The target is an endolysin, an enzyme that breaks down bacterial cell walls. Its binding site spans several helices, short strands and loops.

Target sequence: MSKSLKYGSGIVCGIAAIITLVQYQHPEIRTNQAGLEIIGNAEGCRRDPYKCPADVITVGIGSTEFGGEKIDPNRIYSDKEIAERWAKDLKIAESCVNRHFNGKDMNDNQFSGMTSAVFNMGCYNMRFYRNKQGQYVQTTIHKLAVNKQFEEMCHRLPDFIRASGKVLNGLVIRREKEKALCLTGLVAR

Starting 86-residue minibinder: VLDEERFKDFIRFILKTYGMDDSDEAVNEIYDLLAKNPKYSEAFSDDQIYDLAAMILDILDVYPNITLRKIKEMSLEEIFRLYARI

In silico complex, binder last:
């Protein structure tokens, strides 16, 4: 019997419950339910703070201090507190999509898929890479979004599958879900 | 730990992209703020510091009345709240 069974009831939060709180309390969040499900299921939800692989204190749904909200490592966070943190983190990711990817011209499925990718990868990683000559240049997905070629943009989401130089299967799966969401509704007129 | 040369190259690239002063003095001022100030350098991962640099430059690009000196006076919460309104 593992130690996680001994402590599991107070550590994990339900993604569906947090989505409901965010949608009710923060109607300004444009990311739709399908997008929120992709983010929540991929990031997971913990009420107790922990260290992510990058040694950064994390709580809730992939939330760090990078939104300006401190994390007390000795607390168990409520669903309401986790929903409030997630909404702030989502607004930062949505601002990136709007500012740099022409998000206001996207449909909701395109916007939600892109927001999930930005939430995961960070804004700068979605916009730029360092080429073989050591120079920073735009990513293909950023160029396509700037030119409002959003269908072609959606097909580039699978480009973002590496962490620390390695392909991660969890990123491959997540990018394919985001691409499928991003393309939803484009087949029909 | 941030690679100083690469991070300064990044800062300069964003400054150029926005048509801002990309002199060594301008680059070094932003570098010193983010890489040498424990408020930022001890709180965040390297990738988060890159994002923060780009976010600060977005704020300066969008709001011509906001200077880097003003940014230095703002809390992290204020900076992120301002960014979220772009």
């Amino acid at each position: 019997m593992s130690k996680s069974l001994k402590y599991g009831s107070g550590i994990v939060c339900g993604i569906a419950a947090i989505i409901t709180l965010v949608q009710y309390q923060h109607p300004e969040i444009r990311t739709n339910q399908a997008g929120l499900e992709i983010i929540g299921n991929a990031e997971g939800c913990r009420r107790d703070p922990y260290k992510c692989p990058a040694d950064v204190i994390t709580v809730g749904i992939g939330s760090t201090e990078f939104g300006g909200e401190k994390i007390d490592p000795n607390r168990i966070y409520s669903d309401k507190e986790i929903a409030e943190r997630w909404a702030k983190d989502l607004k930062i990711a949505e601002s990136c999509v709007n500012r740099h990817f022409n998000g206001k011209d996207m449909n909701d499925n395109q916007f939600s898929g892109m927001t999930s990718a930005v939430f995961n990868m960070g804004c700068y990683n979605m916009r730029f890479y360092r080429n073989k000559q050591g120079q920073y240049v735009q990513t293909t997905i950023h160029k396509l979004a700037v030119n409002k070629q959003f269908e072609e943009m959606c097909h580039r989401l699978p480009d973002f599958i590496r962490a620390s130089g390695k392909v991660l299967n969890g990123l491959v799966i997540r990018r394919e879900k985001e691409k499928a969401l991003c393309l939803t509704g484009l087949v029909a007129r | 730990v941030l690679d100083e040369e690469r991070f300064k190259d990044f800062i300069r690239f964003i400054l150029k992209t926005y048509g801002m002063d990309d002199s060594d003095e301008a680059v070094n001022e932003i570098y010193d703020l983010l890489a040498k100030n424990p408020k930022y350098s001890e709180a965040f991962s390297d990738d988060q510091i890159y994002d923060l640099a780009a976010m600060i430059l977005d704020i300066l690009d969008v709001y011509p009345n906001i200077t880097l000196r003003k940014i230095k006076e703002m809390s992290l919460e204020e900076i992120f709240r301002l960014y979220a309104r772009i």

All structures and binding effects here come from computational prediction rather than laboratory tests. Initially, binder helix 1 lies against target F128, R130 and Y136, helix 4 crosses target F66 and Y124, and helix 6 covers target G67, G68 and I92. Each round mutates the baseline, the best binder so far.

Relative to the starting design, R6Q+Y50F+A54L gives a better predicted binder. In helix 1, Q6 keeps its backbone hydrogen bond to target Y136 without placing a positive charge beside target R130. In helix 4, F50 trades a hydrogen bond to target Y136 for packing, and L54 reaches target Y124 and F128, where alanine made little contact. Binder D9 loses its salt bridge to target R130. Charge relief or added hydrophobic contact could explain the gain, and all three mutations enter the baseline.

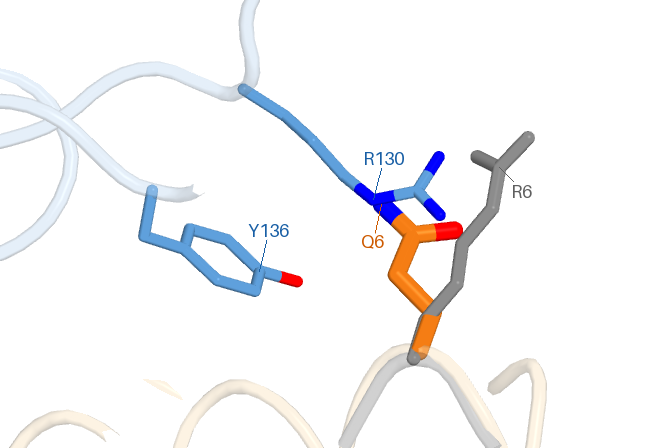
R6Q beside target R130 and Y136, with the old side chain gray, the new one orange and target residues blue. The close-ups each come from a single predicted structure, whose polar contacts are dashed; some don't hold up in repeat predictions, and the text doesn't count them.

Following L52I, the complex shows essentially unchanged predicted binding. The branched isoleucine in helix 4 rests against target F66, which leucine only grazed, but binder F50 loses contact with target Y136. The two effects may cancel, and the baseline keeps L52.

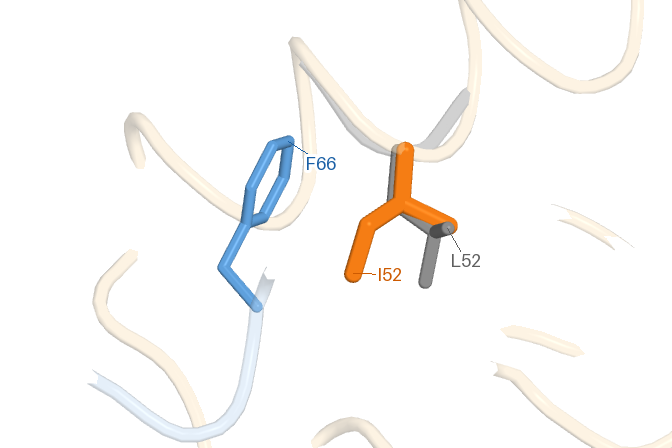
L52I next to target F66.

The Q48E+F50Y+L54A variant is predicted to bind far worse and is dropped. E48 preserves glutamine's contacts with target T64 and F66 but adds a charge, and Y50 regains its hydrogen bond to target Y136. A54 is too short to reach target Y124 and F128, and binder D47 loses a hydrogen bond to target N125. The missing leucine is a plausible cause, although the other mutations may contribute.

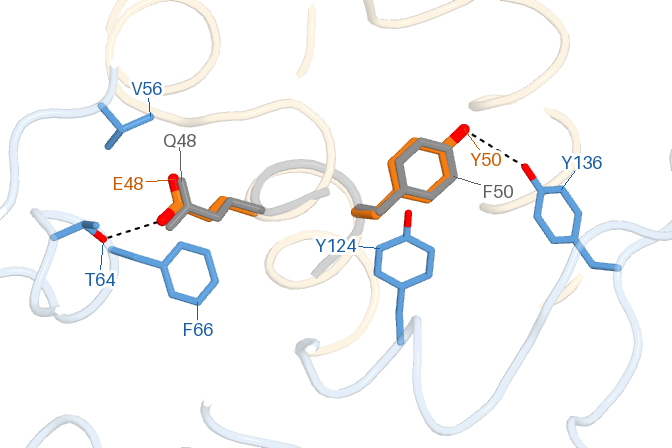
Q48E and F50Y with target T64, F66, Y124 and Y136.

In the next round, I14L+L54F+F80N appears to compromise predicted binding. L14 no longer touches target F128, and neither does binder F10, while the bulkier F54 contacts target Y124, R127 and F128. In helix 6, N80 replaces some ring packing with hydrogen bonds to the backbone of target F66 and G67. Disturbed packing around target F128 may outweigh those bonds. The baseline stands.

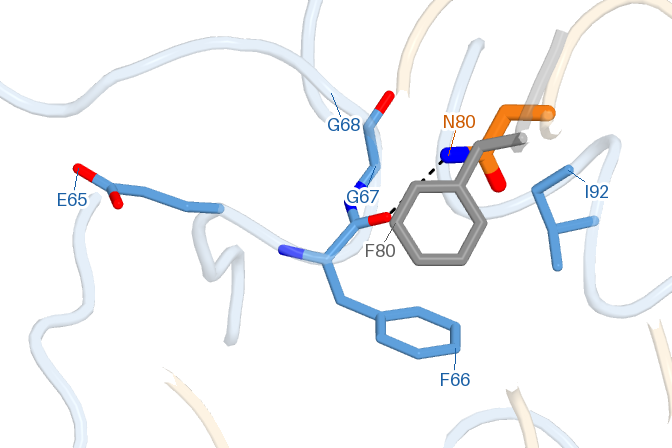
F80N among target F66, G67, G68 and I92.

Relative to the baseline, F13Y+L54M+E77Y gives an equivalent predicted binder. Y13 keeps phenylalanine's contacts, and the flexible M54 holds target Y124 and F128 while reaching C123 and R127. Y77 removes a negative charge near target E69 and packs there instead. However, binder Q48 loses its hydrogen bond to target T64, and binder M55 leaves target F66. Gains and losses seem to balance, so nothing is carried forward.

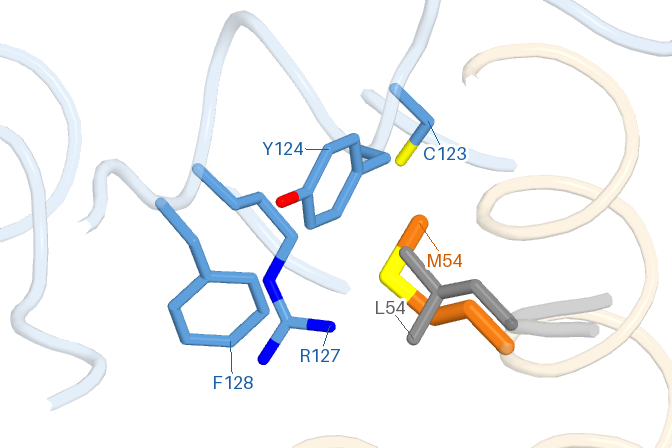
L54M against target C123, Y124, R127 and F128.

Following F10Q+I14P+E77Q, the complex shows impaired predicted binding. Q10 hydrogen-bonds to target Y124 and Y136 but gives up contact with F128. P14 still touches target F128, yet proline lacks the backbone NH that a helix needs, and binder Q6 loses its contacts. A disturbed helix 1 probably costs more than Q77 gains by hydrogen-bonding to target G68 and E69. The set is discarded.

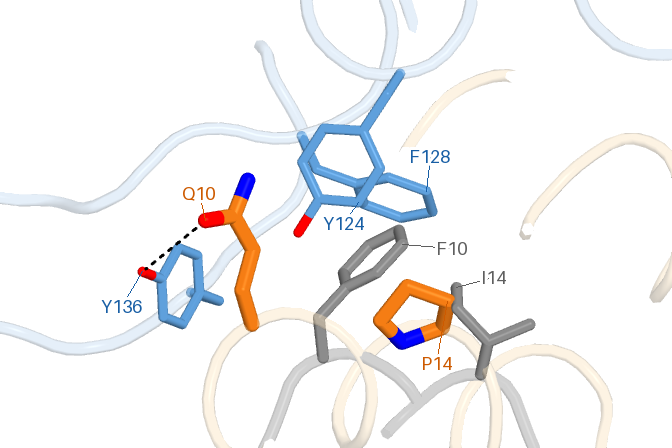
F10Q and I14P facing target Y124, F128 and Y136.

The D9T+D58T+F80W variant is predicted to bind far worse, and the baseline stays. No reliable bound arrangement emerges, so only the old contacts offer clues. Binder D9 contributed little direct contact, whereas D58 hydrogen-bonded to target H100 beside the positive R99. Removing that acid could hurt, as could fitting tryptophan against the target's G67–G68 loop.

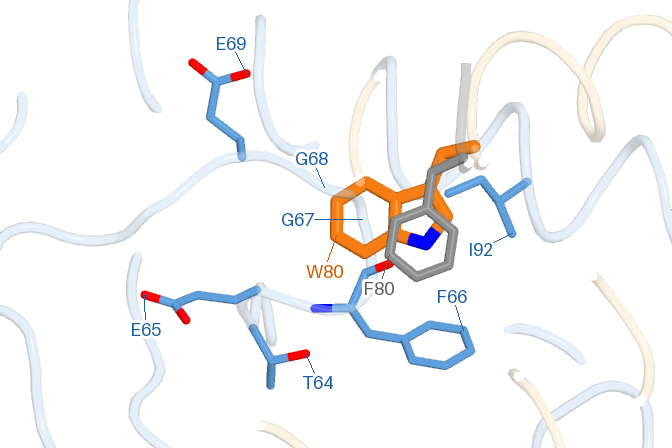
F80W laid onto the earlier design's pose, near target F66, G67, G68 and I92.

F44M+D51Y+D58Y appears to compromise predicted binding severely and is also set aside. The complex is again too uncertain to read. In the baseline, binder loop residue F44 packs on target E65 and F66, and D51 hydrogen-bonds to the backbone of target C123 and Y124. A small carboxylate suits backbone NH groups, and tyrosine is unlikely to fit the same way. The acid at binder position 58 is lost too, so no single mutation can be blamed.

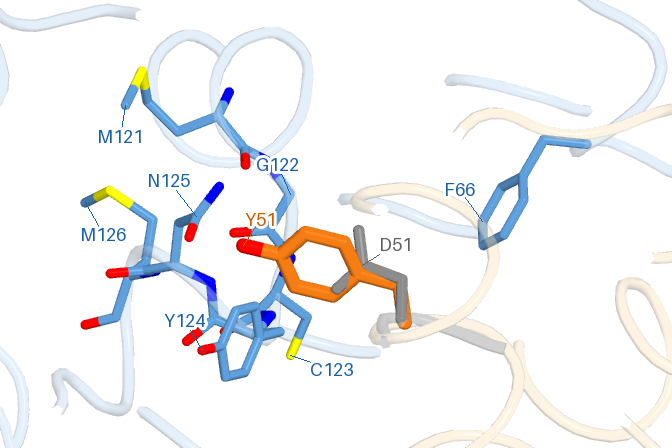
D51Y laid onto the earlier design's pose, near target F66, G122, C123 and Y124.

Relative to the baseline, F80T makes a better predicted binder. Threonine keeps contact with target G67 and I92 and adds a hydrogen bond to the G67 backbone. Binder L76 now packs on target F66 and G68, which the ring used to cover. A small polar residue seems to suit this exposed glycine backbone. N80 made similar contacts, so that earlier setback may have come from its companion mutations. F80T joins the baseline.

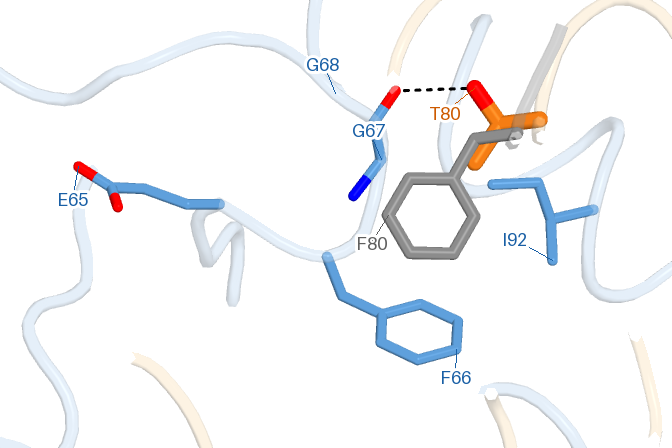
F80T beside target F66, G67, G68 and I92.

Following E42D, predicted binding is essentially unchanged. This helix 3 position makes no lasting target contact with either acid, so shortening the side chain while keeping its charge has little to act on. E42 stays.

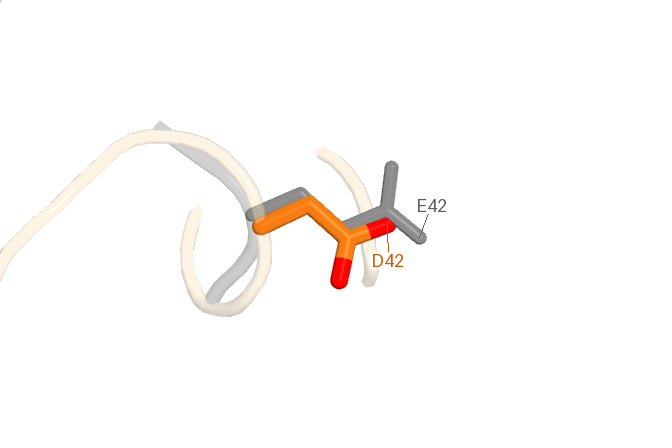
E42D, with no target residue close enough to be drawn.

The K39E+A43V+E77G variant is predicted to bind about the same. In helix 3, the charge reversal at position 39 lies away from the target, and V43, like alanine, only brushes target V56 and E65. G77 removes a like charge near target E69 but also most of the contact with G68. These positions look peripheral, and the baseline is unchanged.

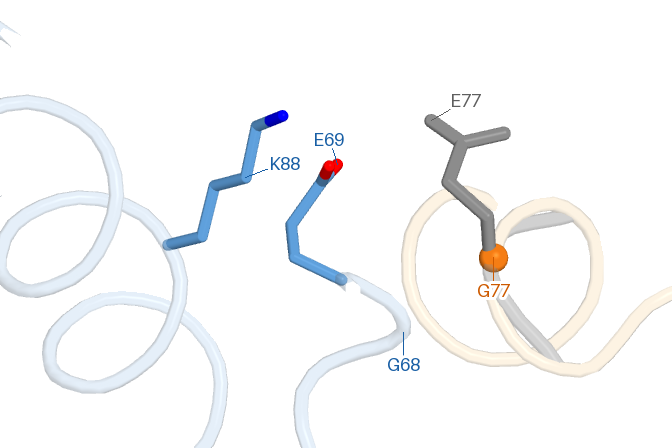
E77G near target G68, E69 and K88.

D9Y+F50A+L54I appears to weaken predicted binding. Y9 adds packing on target Q135 and Y136, and I54 retains target Y124 and F128 while adding C123. A50 still touches target Y124 but cannot reach Y136, and binder Q6 loses its backbone hydrogen bond to that residue. Losing the ring at position 50 is a reasonable suspect, though it is not tested alone. None of the three is kept.

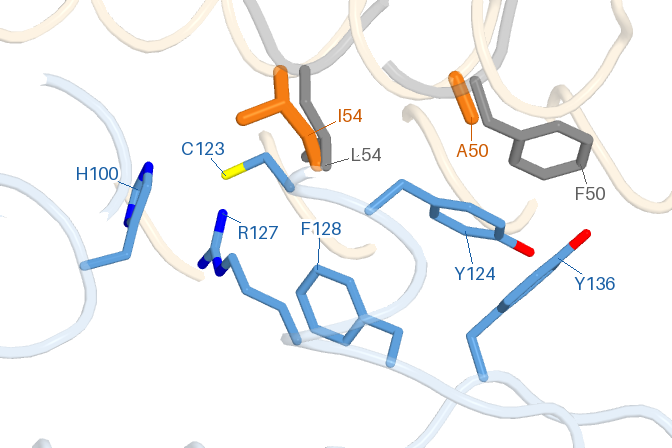
L54I and F50A with target C123, Y124, F128 and Y136.

Relative to the baseline, I86L yields an equivalent predicted binder. Either hydrophobic side chain at the binder's C-terminus packs on target R99. Binder A84 loses a backbone hydrogen bond to target S95 at no evident cost, and I86 is retained.

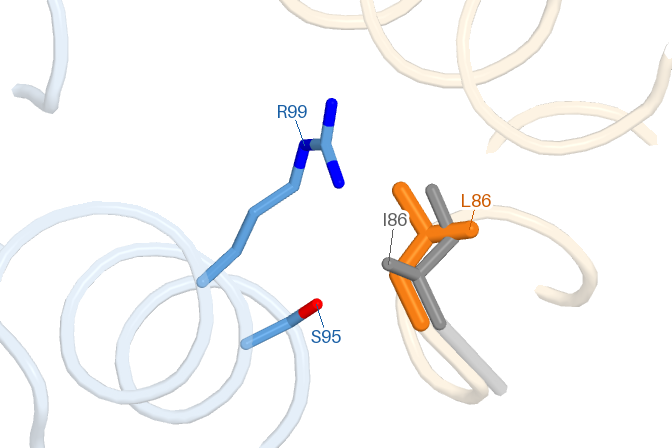
I86L near target S95 and R99.

Following F50Y, the complex shows about the same predicted binding. Tyrosine packs on target Y124 and Y136 as phenylalanine does and adds a hydrogen bond to Y136. The hydroxyl seems optional, which points to L54A or Q48E as the source of the large loss with Q48E+F50Y+L54A. F50 remains.

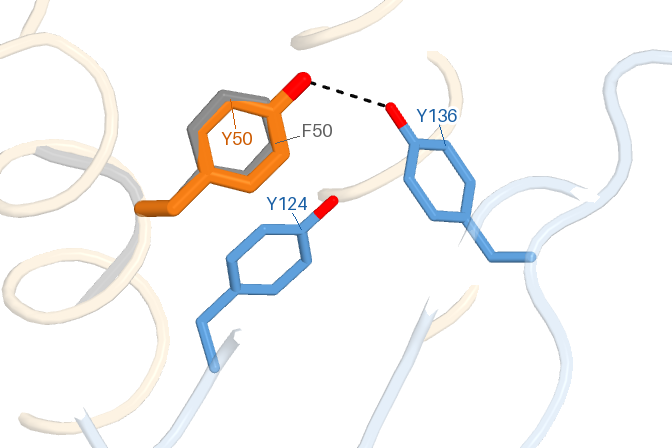
F50Y with target Y124 and Y136.

The Q6R variant is predicted to bind about the same, so Q6 stays. Arginine brings back the like charge beside target R130 and gains a hydrogen bond to target Y124, while binder F50 loses contact with target Y136. Since reverting either position 6 or position 50 changes little, A54L is the likeliest source of the first round's gain, although it is never tested alone.

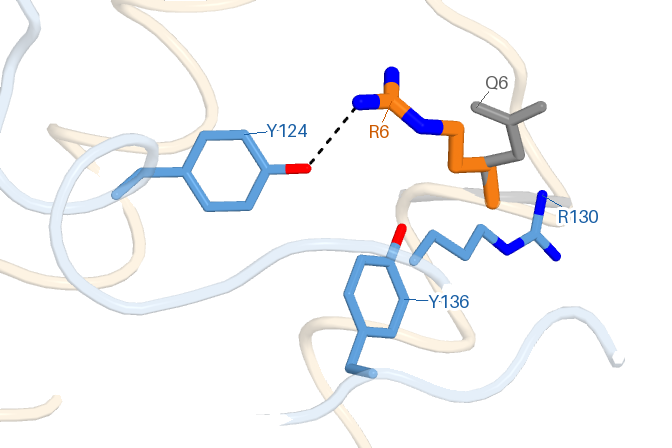
Q6R among target Y124, R130 and Y136.

The best design overall is R6Q+Y50F+A54L+F80T. It is predicted to bind far better than the starting design, and its interface is modelled with confidence.

Final sequence: VLDEEQFKDFIRFILKTYGMDDSDEAVNEIYDLLAKNPKYSEAFSDDQIFDLALMILDILDVYPNITLRKIKEMSLEEITRLYARI

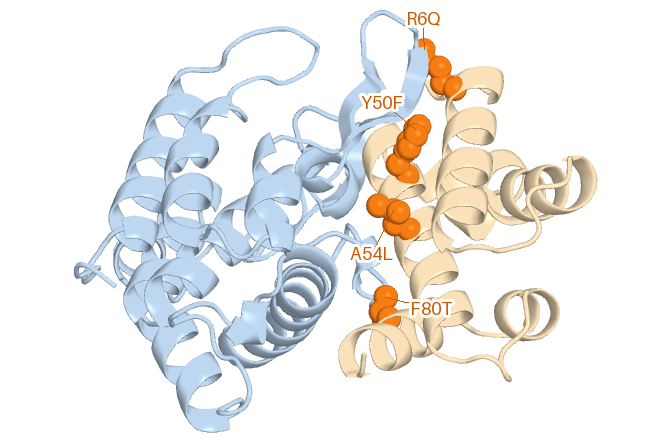
The final complex, with the target pale blue, the binder pale orange and side chains that differ from the start as orange spheres.

The predictions favor hydrophobic coverage of the target's aromatic patch at Y124, F128 and Y136. Binder F10, F13 and I14 supply it from helix 1. Helix 4 adds a ring at position 50, either phenylalanine or tyrosine, and a medium-sized hydrophobic residue at 54, where leucine serves and methionine seems tolerated. Binder F44, Q48, L52, M55 and L76 surround target F66.

For polar contacts, the predictions favor a small hydrogen-bonding residue at binder position 80, with threonine meeting the target G67 backbone. They also support keeping binder D51 against the backbone of target C123 and Y124, and D58 beside target R99 and H100, where binder D61 adds a salt bridge to R99. The evidence for D51 and D58 comes from combined mutations, as does the case against alanine at 50 or 54, tryptophan at 80, and proline or a polar residue in helix 1's hydrophobic face. The substitutions tried at binder positions 39, 42, 43 and 86 make little predicted difference, and removing like charges at 6 or 77 brings no clear benefit.